# A nanobody against a HicB family antitoxin

The surface covered by this nanobody consisted of a stretch of β-sheet and a neighboring helical patch, where exposed backbone groups lay among aromatic and acidic side chains. It belonged to the target, a HicB family antitoxin of a type II toxin-antitoxin system from Chloroflexota.

Target sequence: MQDTLHFHIERFDDDGVYYVVSGVEIALTTDGETLEEALRNLREAVELYFEGDNLPKLPKIEVNIEVTAEYA

Starting nanobody: QVQLVESGGGLVQAGGSLRLSCAASGRTSSLRVTGWFRQAPGKEREFVAAIITISGRTYYADSVKGRFTISRDNAKNTVYLQMNSLKPEDTAVYYCAATSRHSVIPDKAEYYDYWGQGTQVTVSS

In silico complex, binder last:
């Protein structure tokens, strides 16, 4: 069992700010209009993903967030 | 409210290539994940590949990784599956599927709300 799961969070600003979360070790995606919403949805999705497995302890979640800087 | 139409299936010799297309119409701006599944006669439907609409990130079944590539043309609302190095065991009906859900496990068929009619791919020895 993986002790730690890794996720990417990517920010998009095409007709409004939006965050998309994608799993590395497991196929799982969720999103939100704020970073807080996306992270909350991620926690919930991971909990549901493993619900039937009856794990004694859920894996740790590590998140990588990429931010693009641009000149004005 | 979303219609999916697959195309590009056919008969091809082992080692050959095909490109499948999945054209989406209707309320397509809400789609968040599009994927491909396949079903051979007498077998259960299995996951092939999926693409996350906004990020472009992809997931593949181990059996096709390195041989198949999923991609999306946003301007045409079309998702493609490029299938290279085809093997007889790739023979199946290929289905396009899509979902507007905010949380998705892309390799599980039950997360997809819209399905196409399927296109036959036959790989001969």
């Amino acid at each position: 069992m993986q002790d730690t799961l890794h996720f990417h969070i990517e920010r998009f600003d095409d007709d409004g700010v939006y965050y998309v979360v994608s799993g590395v070790e497991i196929a799982l995606t969720t999103d939100g209009e704020t970073l807080e919403e996306a992270l909350r949805n991620l926690r919930e999705a991971v909990e549901l993903y493993f619900e039937g497995d009856n794990l004694p302890k859920l894996p740790k979640i590590e998140v990588n967030i990429e931010v693009t800087a641009e000149y004005a | 409210q979303v219609q999916l139409v697959e195309s590009g299936g056919g008969l091809v010799q082992a080692g050959g290539s095909l490109r499948l297309s999945c054209a989406a119409s209707g309320r397509t701006s809400s789609l968040r994940v599009t994927g491909w599944f396949r079903q051979a006669p007498g077998k259960e439907r299995e996951f092939v590949a999926a693409i996350i609409t906004i990020s472009g990130r992809t997931y593949y079944a181990d059996s096709v990784k390195g041989r198949f590539t999923i991609s999306r043309d946003n301007a045409k609302n079309t998702v493609y599956l490029q299938m290279n190095s085809l093997k007889p065991e790739d023979t199946a009906v290929y289905y396009c599927a899509a979902t507007s859900r905010h949380s998705v496990i892309p390799d599980k068929a039950e997360y997809y709300d819209y399905w196409g009619q399927g296109t036959q791919v036959t790989v001969s020895s």

All structures and changes in binding were computed, not measured. Residues are numbered sequentially along each chain, not by an antibody scheme. Each design was made by swapping residues in the parent, the best design up to that point.

All three of the nanobody's binding loops met the target. In CDR1, Arg32 formed a salt bridge with target Asp31. In CDR2, Ile54 lay against target Phe12, Tyr18 and Val20, while Tyr59 hydrogen-bonded to the target backbone. CDR3 paired its main chain with the target strand carrying Thr29 and Asp31.

## The loops along the target's strands

The first design carried S103E and I105P in CDR3, and its predicted binding was severely impaired. In the parent, Ser103 had hydrogen-bonded to target Thr30 and Ile105 had rested on target Tyr49. The variant could not be placed reliably. Glutamate may have been repelled by nearby target Glu44, or proline may have distorted the loop.

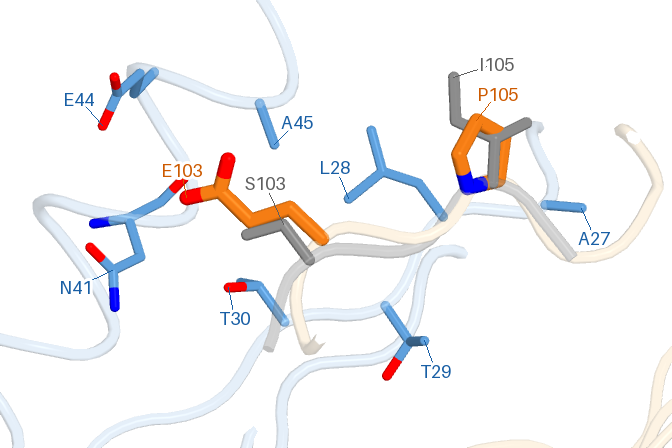
S103E and I105P are laid onto the parent's pose near target Thr30, Asn41 and Glu44, with old side chains gray, new ones orange and target residues blue. Here and below, any dashes link polar atoms that lie close in one sampled model; the text follows the consensus of the predictions, so the two can differ.

What R32Y, I54M, V104H and I105V did to predicted binding was reduce it greatly. These swaps removed the charge that paired with target Asp31 and altered side chains lying on target Phe12, Thr29 and Tyr49. No dependable complex emerged, and with all three loops changed, no one swap could be blamed.

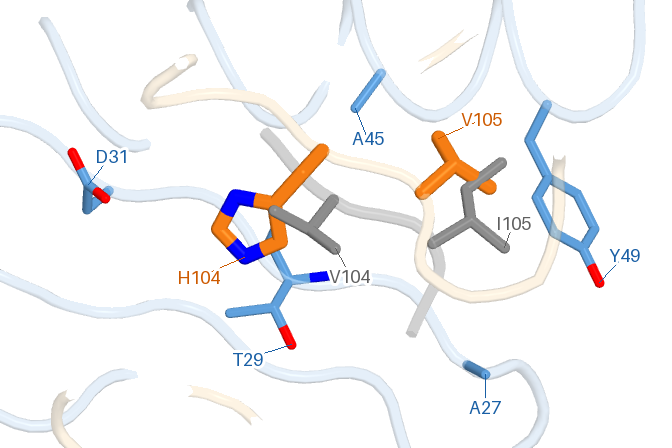
V104H and I105V are shown with target Thr29, Asp31 and Tyr49.

Judged against the parent, S55N and R57H in CDR2 conferred essentially no change in modelled binding. Position 57 lost its salt bridge to target Glu10 and its contact with target His8, settling against target Ser22 instead. Asn55 stayed on target Phe12 and gained hydrogen bonds to target Glu10 and Ser22, while binder Arg32 lost its bond to target Tyr18. Gains and losses plausibly cancelled, and the parent was kept.

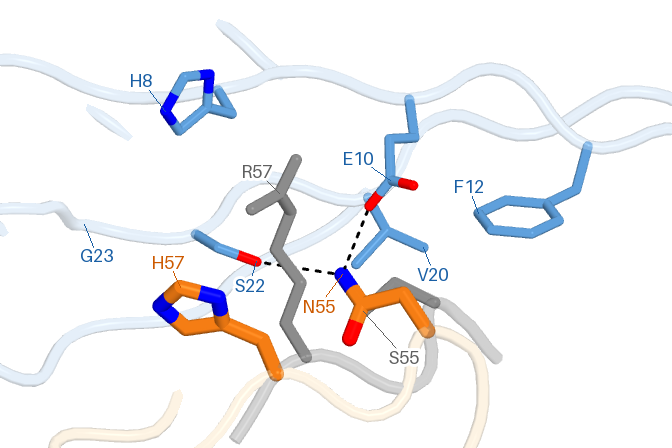
S55N and R57H are shown with target His8, Glu10, Phe12 and Ser22.

For V33L in CDR1 with I52N, S55A and Y59H in CDR2, the predicted verdict was strongly unfavorable. The parent's Ile52 had leaned on target Thr29, and its Tyr59 had bonded to the backbone of target Gly23 and Leu28. A polar asparagine and a shorter histidine may have served these roles poorly, although the new arrangement was too uncertain to tell.

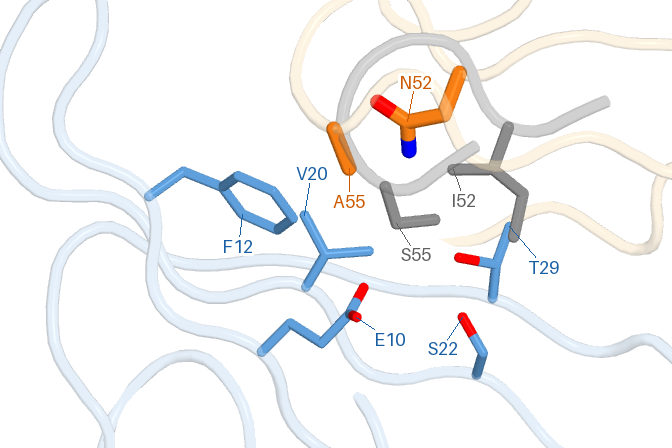
S55A and I52N are shown with target Phe12, Val20 and Thr29.

With Y59P and D107L in place, computed binding was far weaker than for the parent. Asp107 in CDR3 had only grazed target Ala27, whereas binder Tyr59 had lain against it. Proline offered neither tyrosine's aromatic ring nor its hydroxyl, a possible reason why no clear binding mode was found.

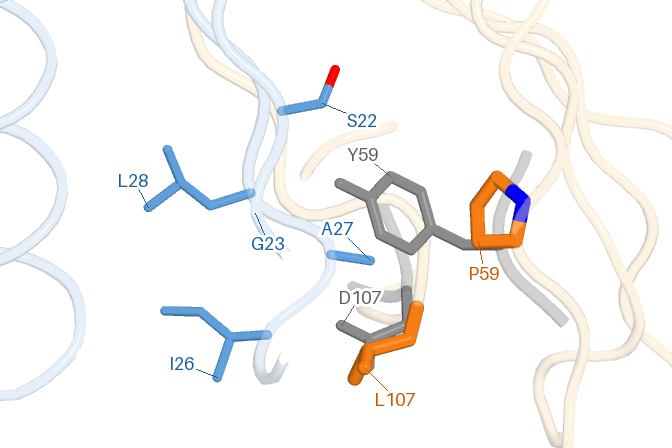
Y59P and D107L are shown with target Gly23, Ala27 and Leu28.

Under V104A in CDR3, predicted binding was preserved. Alanine gave up valine's packing against target Thr29 but kept the main-chain hydrogen bond to it, and binder Tyr59 lost its bond to target Leu28. The backbone at position 104 thus appeared to matter more than valine's methyl groups. The swap was not carried forward.

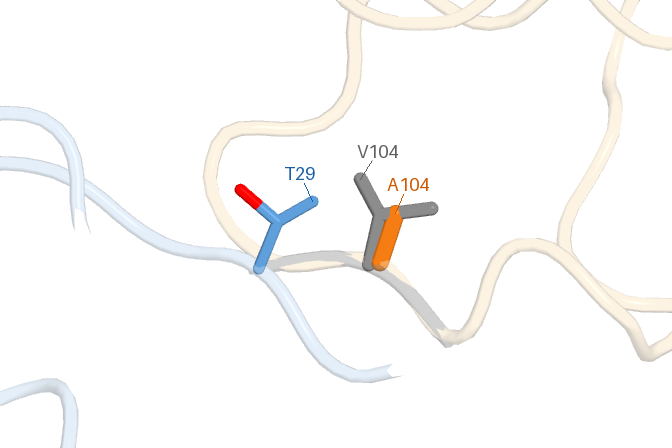
V104A is shown beside target Thr29.

The effect of V33F in CDR1 was to reduce modelled binding sharply. Val33 had scarcely reached target Thr29, so lost contacts did not explain the result. The variant had no trustworthy placement, and one possibility is that a change of size here disturbed how the nanobody's own loops fitted together.

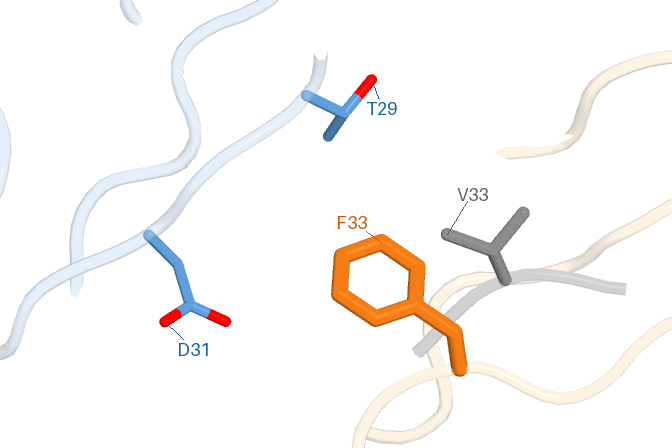
V33F is shown with target Thr29 and Asp31.

## CDR2 and its neighbors on the sheet

Compared with the parent, I54L, S55T, Y59F and V104I conferred greatly diminished predicted binding. Each swap was chemically conservative, yet together they left the complex ill defined. Phenylalanine lacked the hydroxyl with which Tyr59 could bond to the target backbone, and the other swaps reshaped side chains against target Phe12 and Thr29. Any of these changes could have contributed.

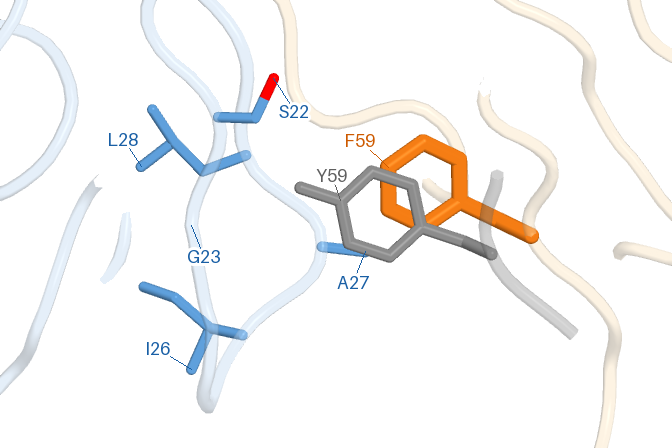
Y59F is shown with target Gly23, Ala27 and Leu28.

For I54P, the computed verdict was favorable. Proline remained against target Phe12 and Tyr18 but no longer reached target Val20. Hydrogen bonds also disappeared from binder Arg32 to target Tyr18, and from binder His102 and Ser103 to target Thr30, so the contacts alone did not explain the gain. Proline's ring suits aromatic faces and restricts the backbone, and it may have held CDR2 in a useful shape. This design became the parent.

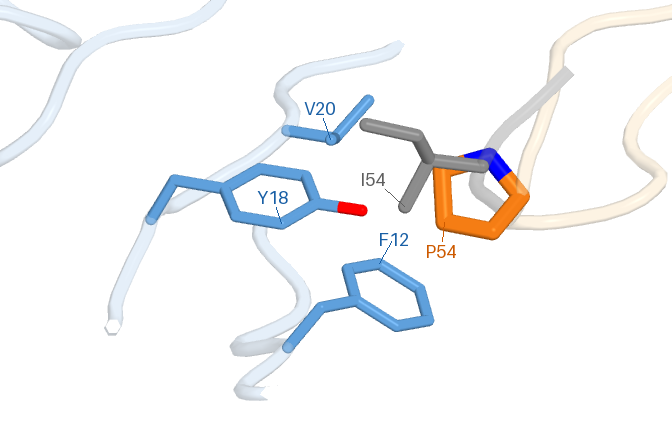
I54P is shown with target Phe12, Tyr18 and Val20.

With V33A, R57S, Y59W and S103A in place, binding was predicted to be much weaker than for the new parent. Binder Val33 and Ser103 had made only marginal contact, but Arg57 had paired with target Glu10 and Tyr59 had bonded to the target backbone. Tryptophan may have fitted the tyrosine's site badly, though there was no reliable structure to inspect.

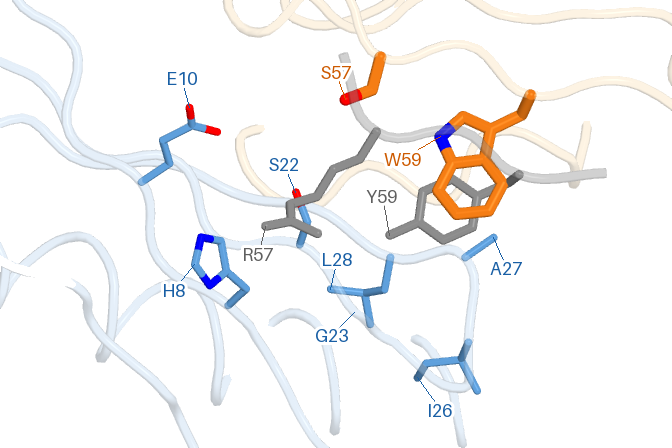
Y59W and R57S are shown with target His8, Glu10, Gly23 and Ala27.

Under Y59D and S103R, modelled binding was heavily impaired. A short, charged aspartate replaced the ring that had covered target Gly23 and Ala27, and a long arginine replaced a serine that only brushed the target helix. The nanobody's position became uncertain, and the two effects could not be separated.

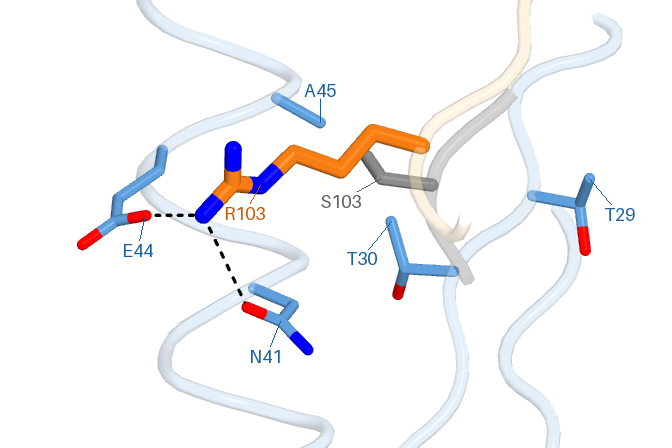
S103R is shown with target Thr30, Asn41 and Glu44.

What R32K and S103R did to predicted binding was reduce it. Lys32 still touched target Asp31 but lost the salt bridge. Arg103 lay against target Thr30, hydrogen-bonded to target Asn41 and formed a salt bridge with target Glu44. The added polar contacts brought no net benefit, perhaps because ordering a long, charged side chain and stripping away its water is costly.

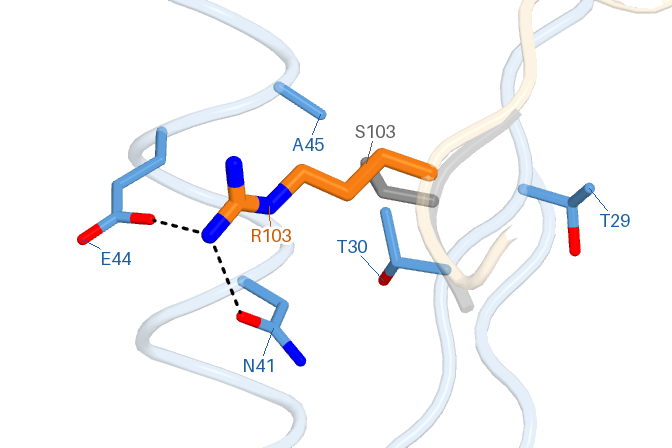
S103R is shown with target Thr30, Asn41, Glu44 and Ala45.

Judged against the parent, Y59L conferred far poorer computed binding. Leucine was hydrophobic, but it could reproduce neither the flat ring on target Gly23 and Ala27 nor the side-chain hydrogen bonds to the target backbone, and no convincing complex formed. This lone swap suggested that losing Tyr59 could have been enough to undermine the earlier designs that replaced it.

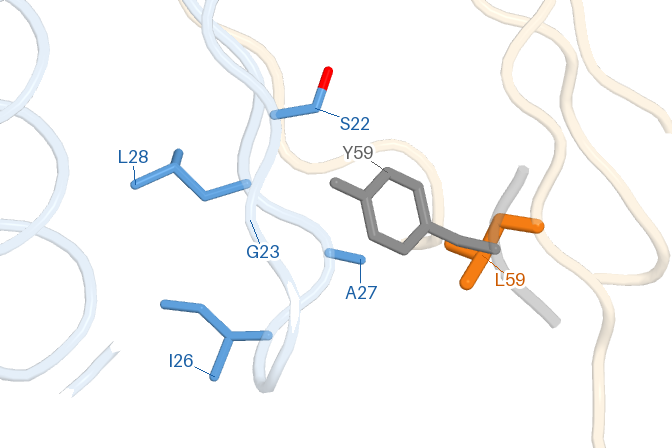
Y59L is shown with target Gly23, Ala27 and Leu28.

## CDR3, the acidic patch and the helix

For R32Q, Y59F, H102Y and V104F, the predicted verdict was strongly unfavorable. Binder Arg32 and His102 had both engaged target Asp31, and Val104 had sat on target Thr29. Larger rings in CDR3 may have crowded this strand, but the hydroxyl of binder Tyr59 was also missing, and the variant's contacts could not be assigned.

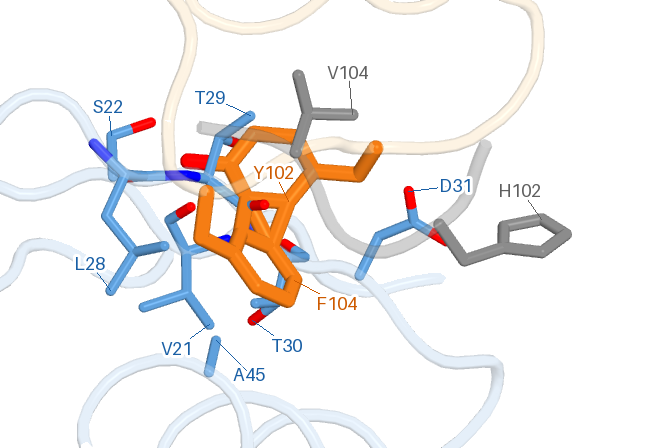
H102Y and V104F are laid onto the parent's pose near target Thr29, Thr30 and Asp31.

With S55K, Y59S, H102Q and I105M in place, expected binding was far weaker than for the parent. Ser55 had been only lightly engaged, while His102 had bonded to target Asp31 and Ile105 had met target Tyr49. No settled orientation was obtained. Because removing binder Tyr59 could have accounted for this, the design said little about the other swaps.

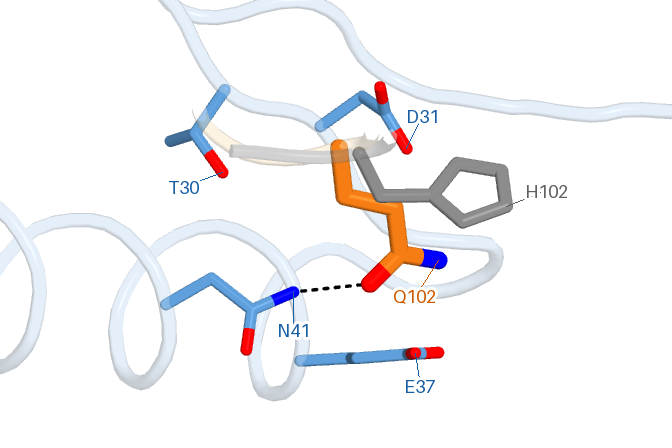
H102Q is shown with target Thr30, Asp31 and Glu37.

Under H102R and K108R, both in CDR3, predicted binding was improved. Arg102 gave up histidine's main-chain pairing with target Asp31 but formed salt bridges with target Asp31 and Glu37, along with a backbone hydrogen bond to target Thr30. Lys108 had made no lasting contact, whereas Arg108 lay against target Tyr49 and bonded to its backbone. Binder Ser103 also regained its bond to target Thr30. Arginine's reach and charge plausibly suited the acidic patch, although either swap could have supplied the gain. Both joined Pro54 in the new parent.

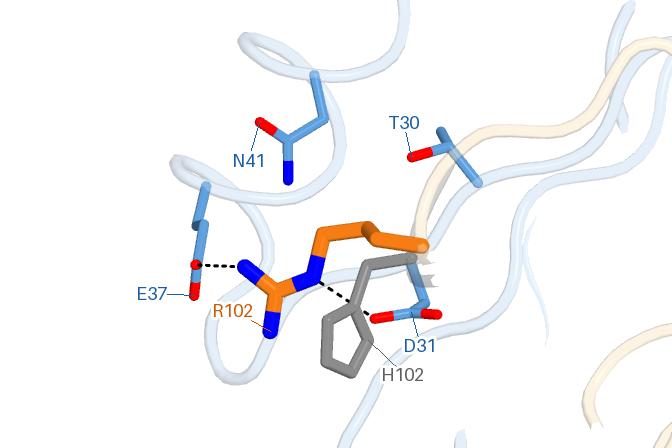
H102R is shown with target Thr30, Asp31, Glu37 and Asn41.

The combined effect of R57T, S103I, P106I and D107P was to improve modelled binding. Ile103 exchanged serine's hydrogen bond for packing against target Glu44, Ala45 and Leu48 in the helix, and binder Ile105 now reached that leucine too. Ile106 kept proline's contacts with target Ala27 and Leu28 and added one with target Thr29. It also made a main-chain hydrogen bond to target Ala27, possibly through the amide hydrogen that proline lacks. Pro107 settled onto the same alanine, which aspartate had only skimmed.

Meanwhile, position 57 lost its salt bridge to target Glu10, and binder Tyr59 lost its bond to target Leu28. Better nonpolar packing and longer strand pairing probably outweighed these losses, though no swap could be credited alone. All four were carried forward.

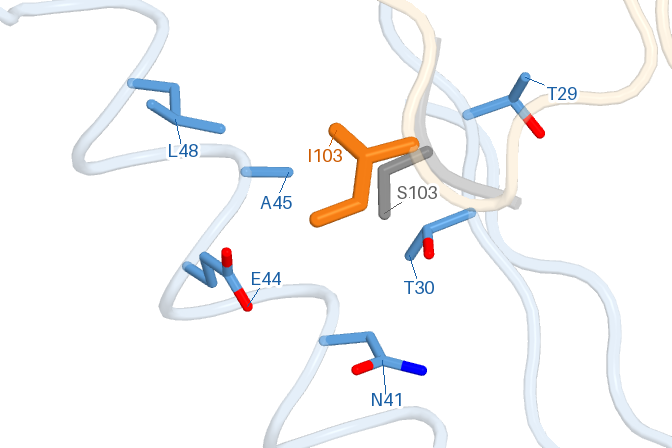
S103I is shown with target Glu44, Ala45 and Leu48.

Relative to this parent, S55A, R102I, V104L and Y111D conferred greatly diminished predicted binding. Ala55 and Leu104 kept their predecessors' contacts, but Ile102 lost the salt bridges to target Asp31 and Glu37, and Asp111 lost tyrosine's faint contact with target Leu48. Binder Ile106 also left target Leu28, and binder Arg108 no longer bonded to target Tyr49. The missing charge at position 102 was a likely contributor, but it was not tested alone.

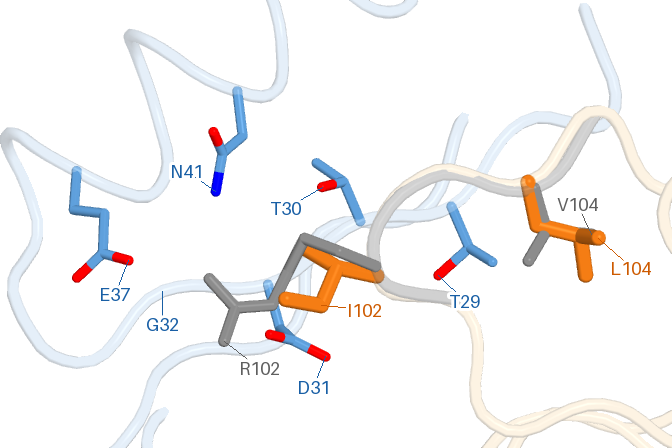
R102I and V104L are shown with target Thr29, Asp31 and Glu37.

For R32N in CDR1, the computed verdict was neutral. Asparagine lost the salt bridge and hardly reached target Asp31. That bridge seemed dispensable here, perhaps because binder Arg102 already paired with the same aspartate. The parent was retained.

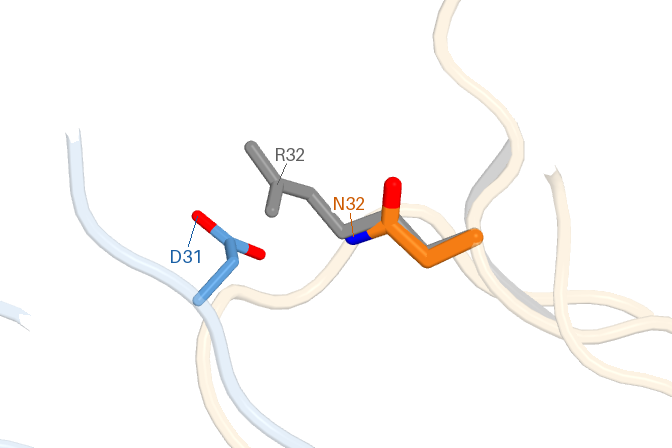
R32N is shown beside target Asp31.

## The whole interface

The best design combined I54P, R57T, H102R, S103I, P106I, D107P and K108R. It was predicted to bind far better than the starting nanobody, and its interface was modelled with confidence.

Final sequence: QVQLVESGGGLVQAGGSLRLSCAASGRTSSLRVTGWFRQAPGKEREFVAAIITPSGTTYYADSVKGRFTISRDNAKNTVYLQMNSLKPEDTAVYYCAATSRRIVIIPRAEYYDYWGQGTQVTVSS

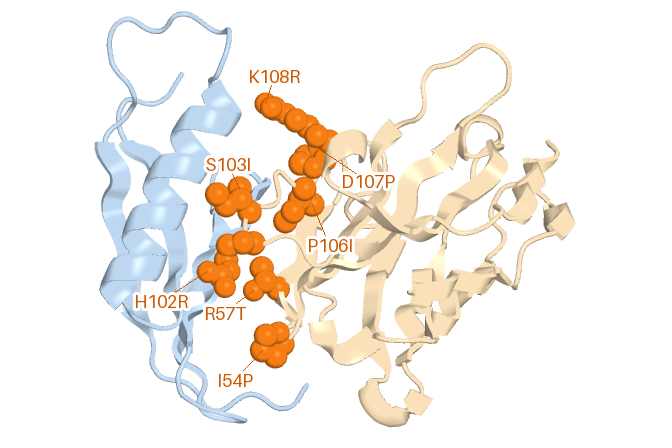
The final complex is shown with the target pale blue, the binder pale orange and the side chains that differ from the start as orange spheres.

The predictions favored a binder whose CDR3 followed the target strand, with positions 104 and 106 making main-chain hydrogen bonds to target Thr29 and Ala27. Around this pairing, they favored arginine at 102 facing target Asp31 and Glu37, isoleucines at 103 and 105 against the helix, nonpolar residues at 106 and 107 over target Ala27, and arginine at 108 reaching the backbone of target Tyr49. These side-chain preferences came from grouped swaps and were therefore individually less certain. Single swaps gave firmer support in CDR2, for proline at 54 against target Phe12 and Tyr18 and for tyrosine at 59 over target Gly23 and Ala27.

Predicted binding tolerated asparagine at binder position 32, alanine at 104 and, alongside other swaps, the loss of arginine at 57. The clearest changes to avoid were replacing binder Tyr59 and placing a bulky ring at position 33. More tentatively, the predictions also disfavored a charged side chain at 103 and a nonpolar one at 102.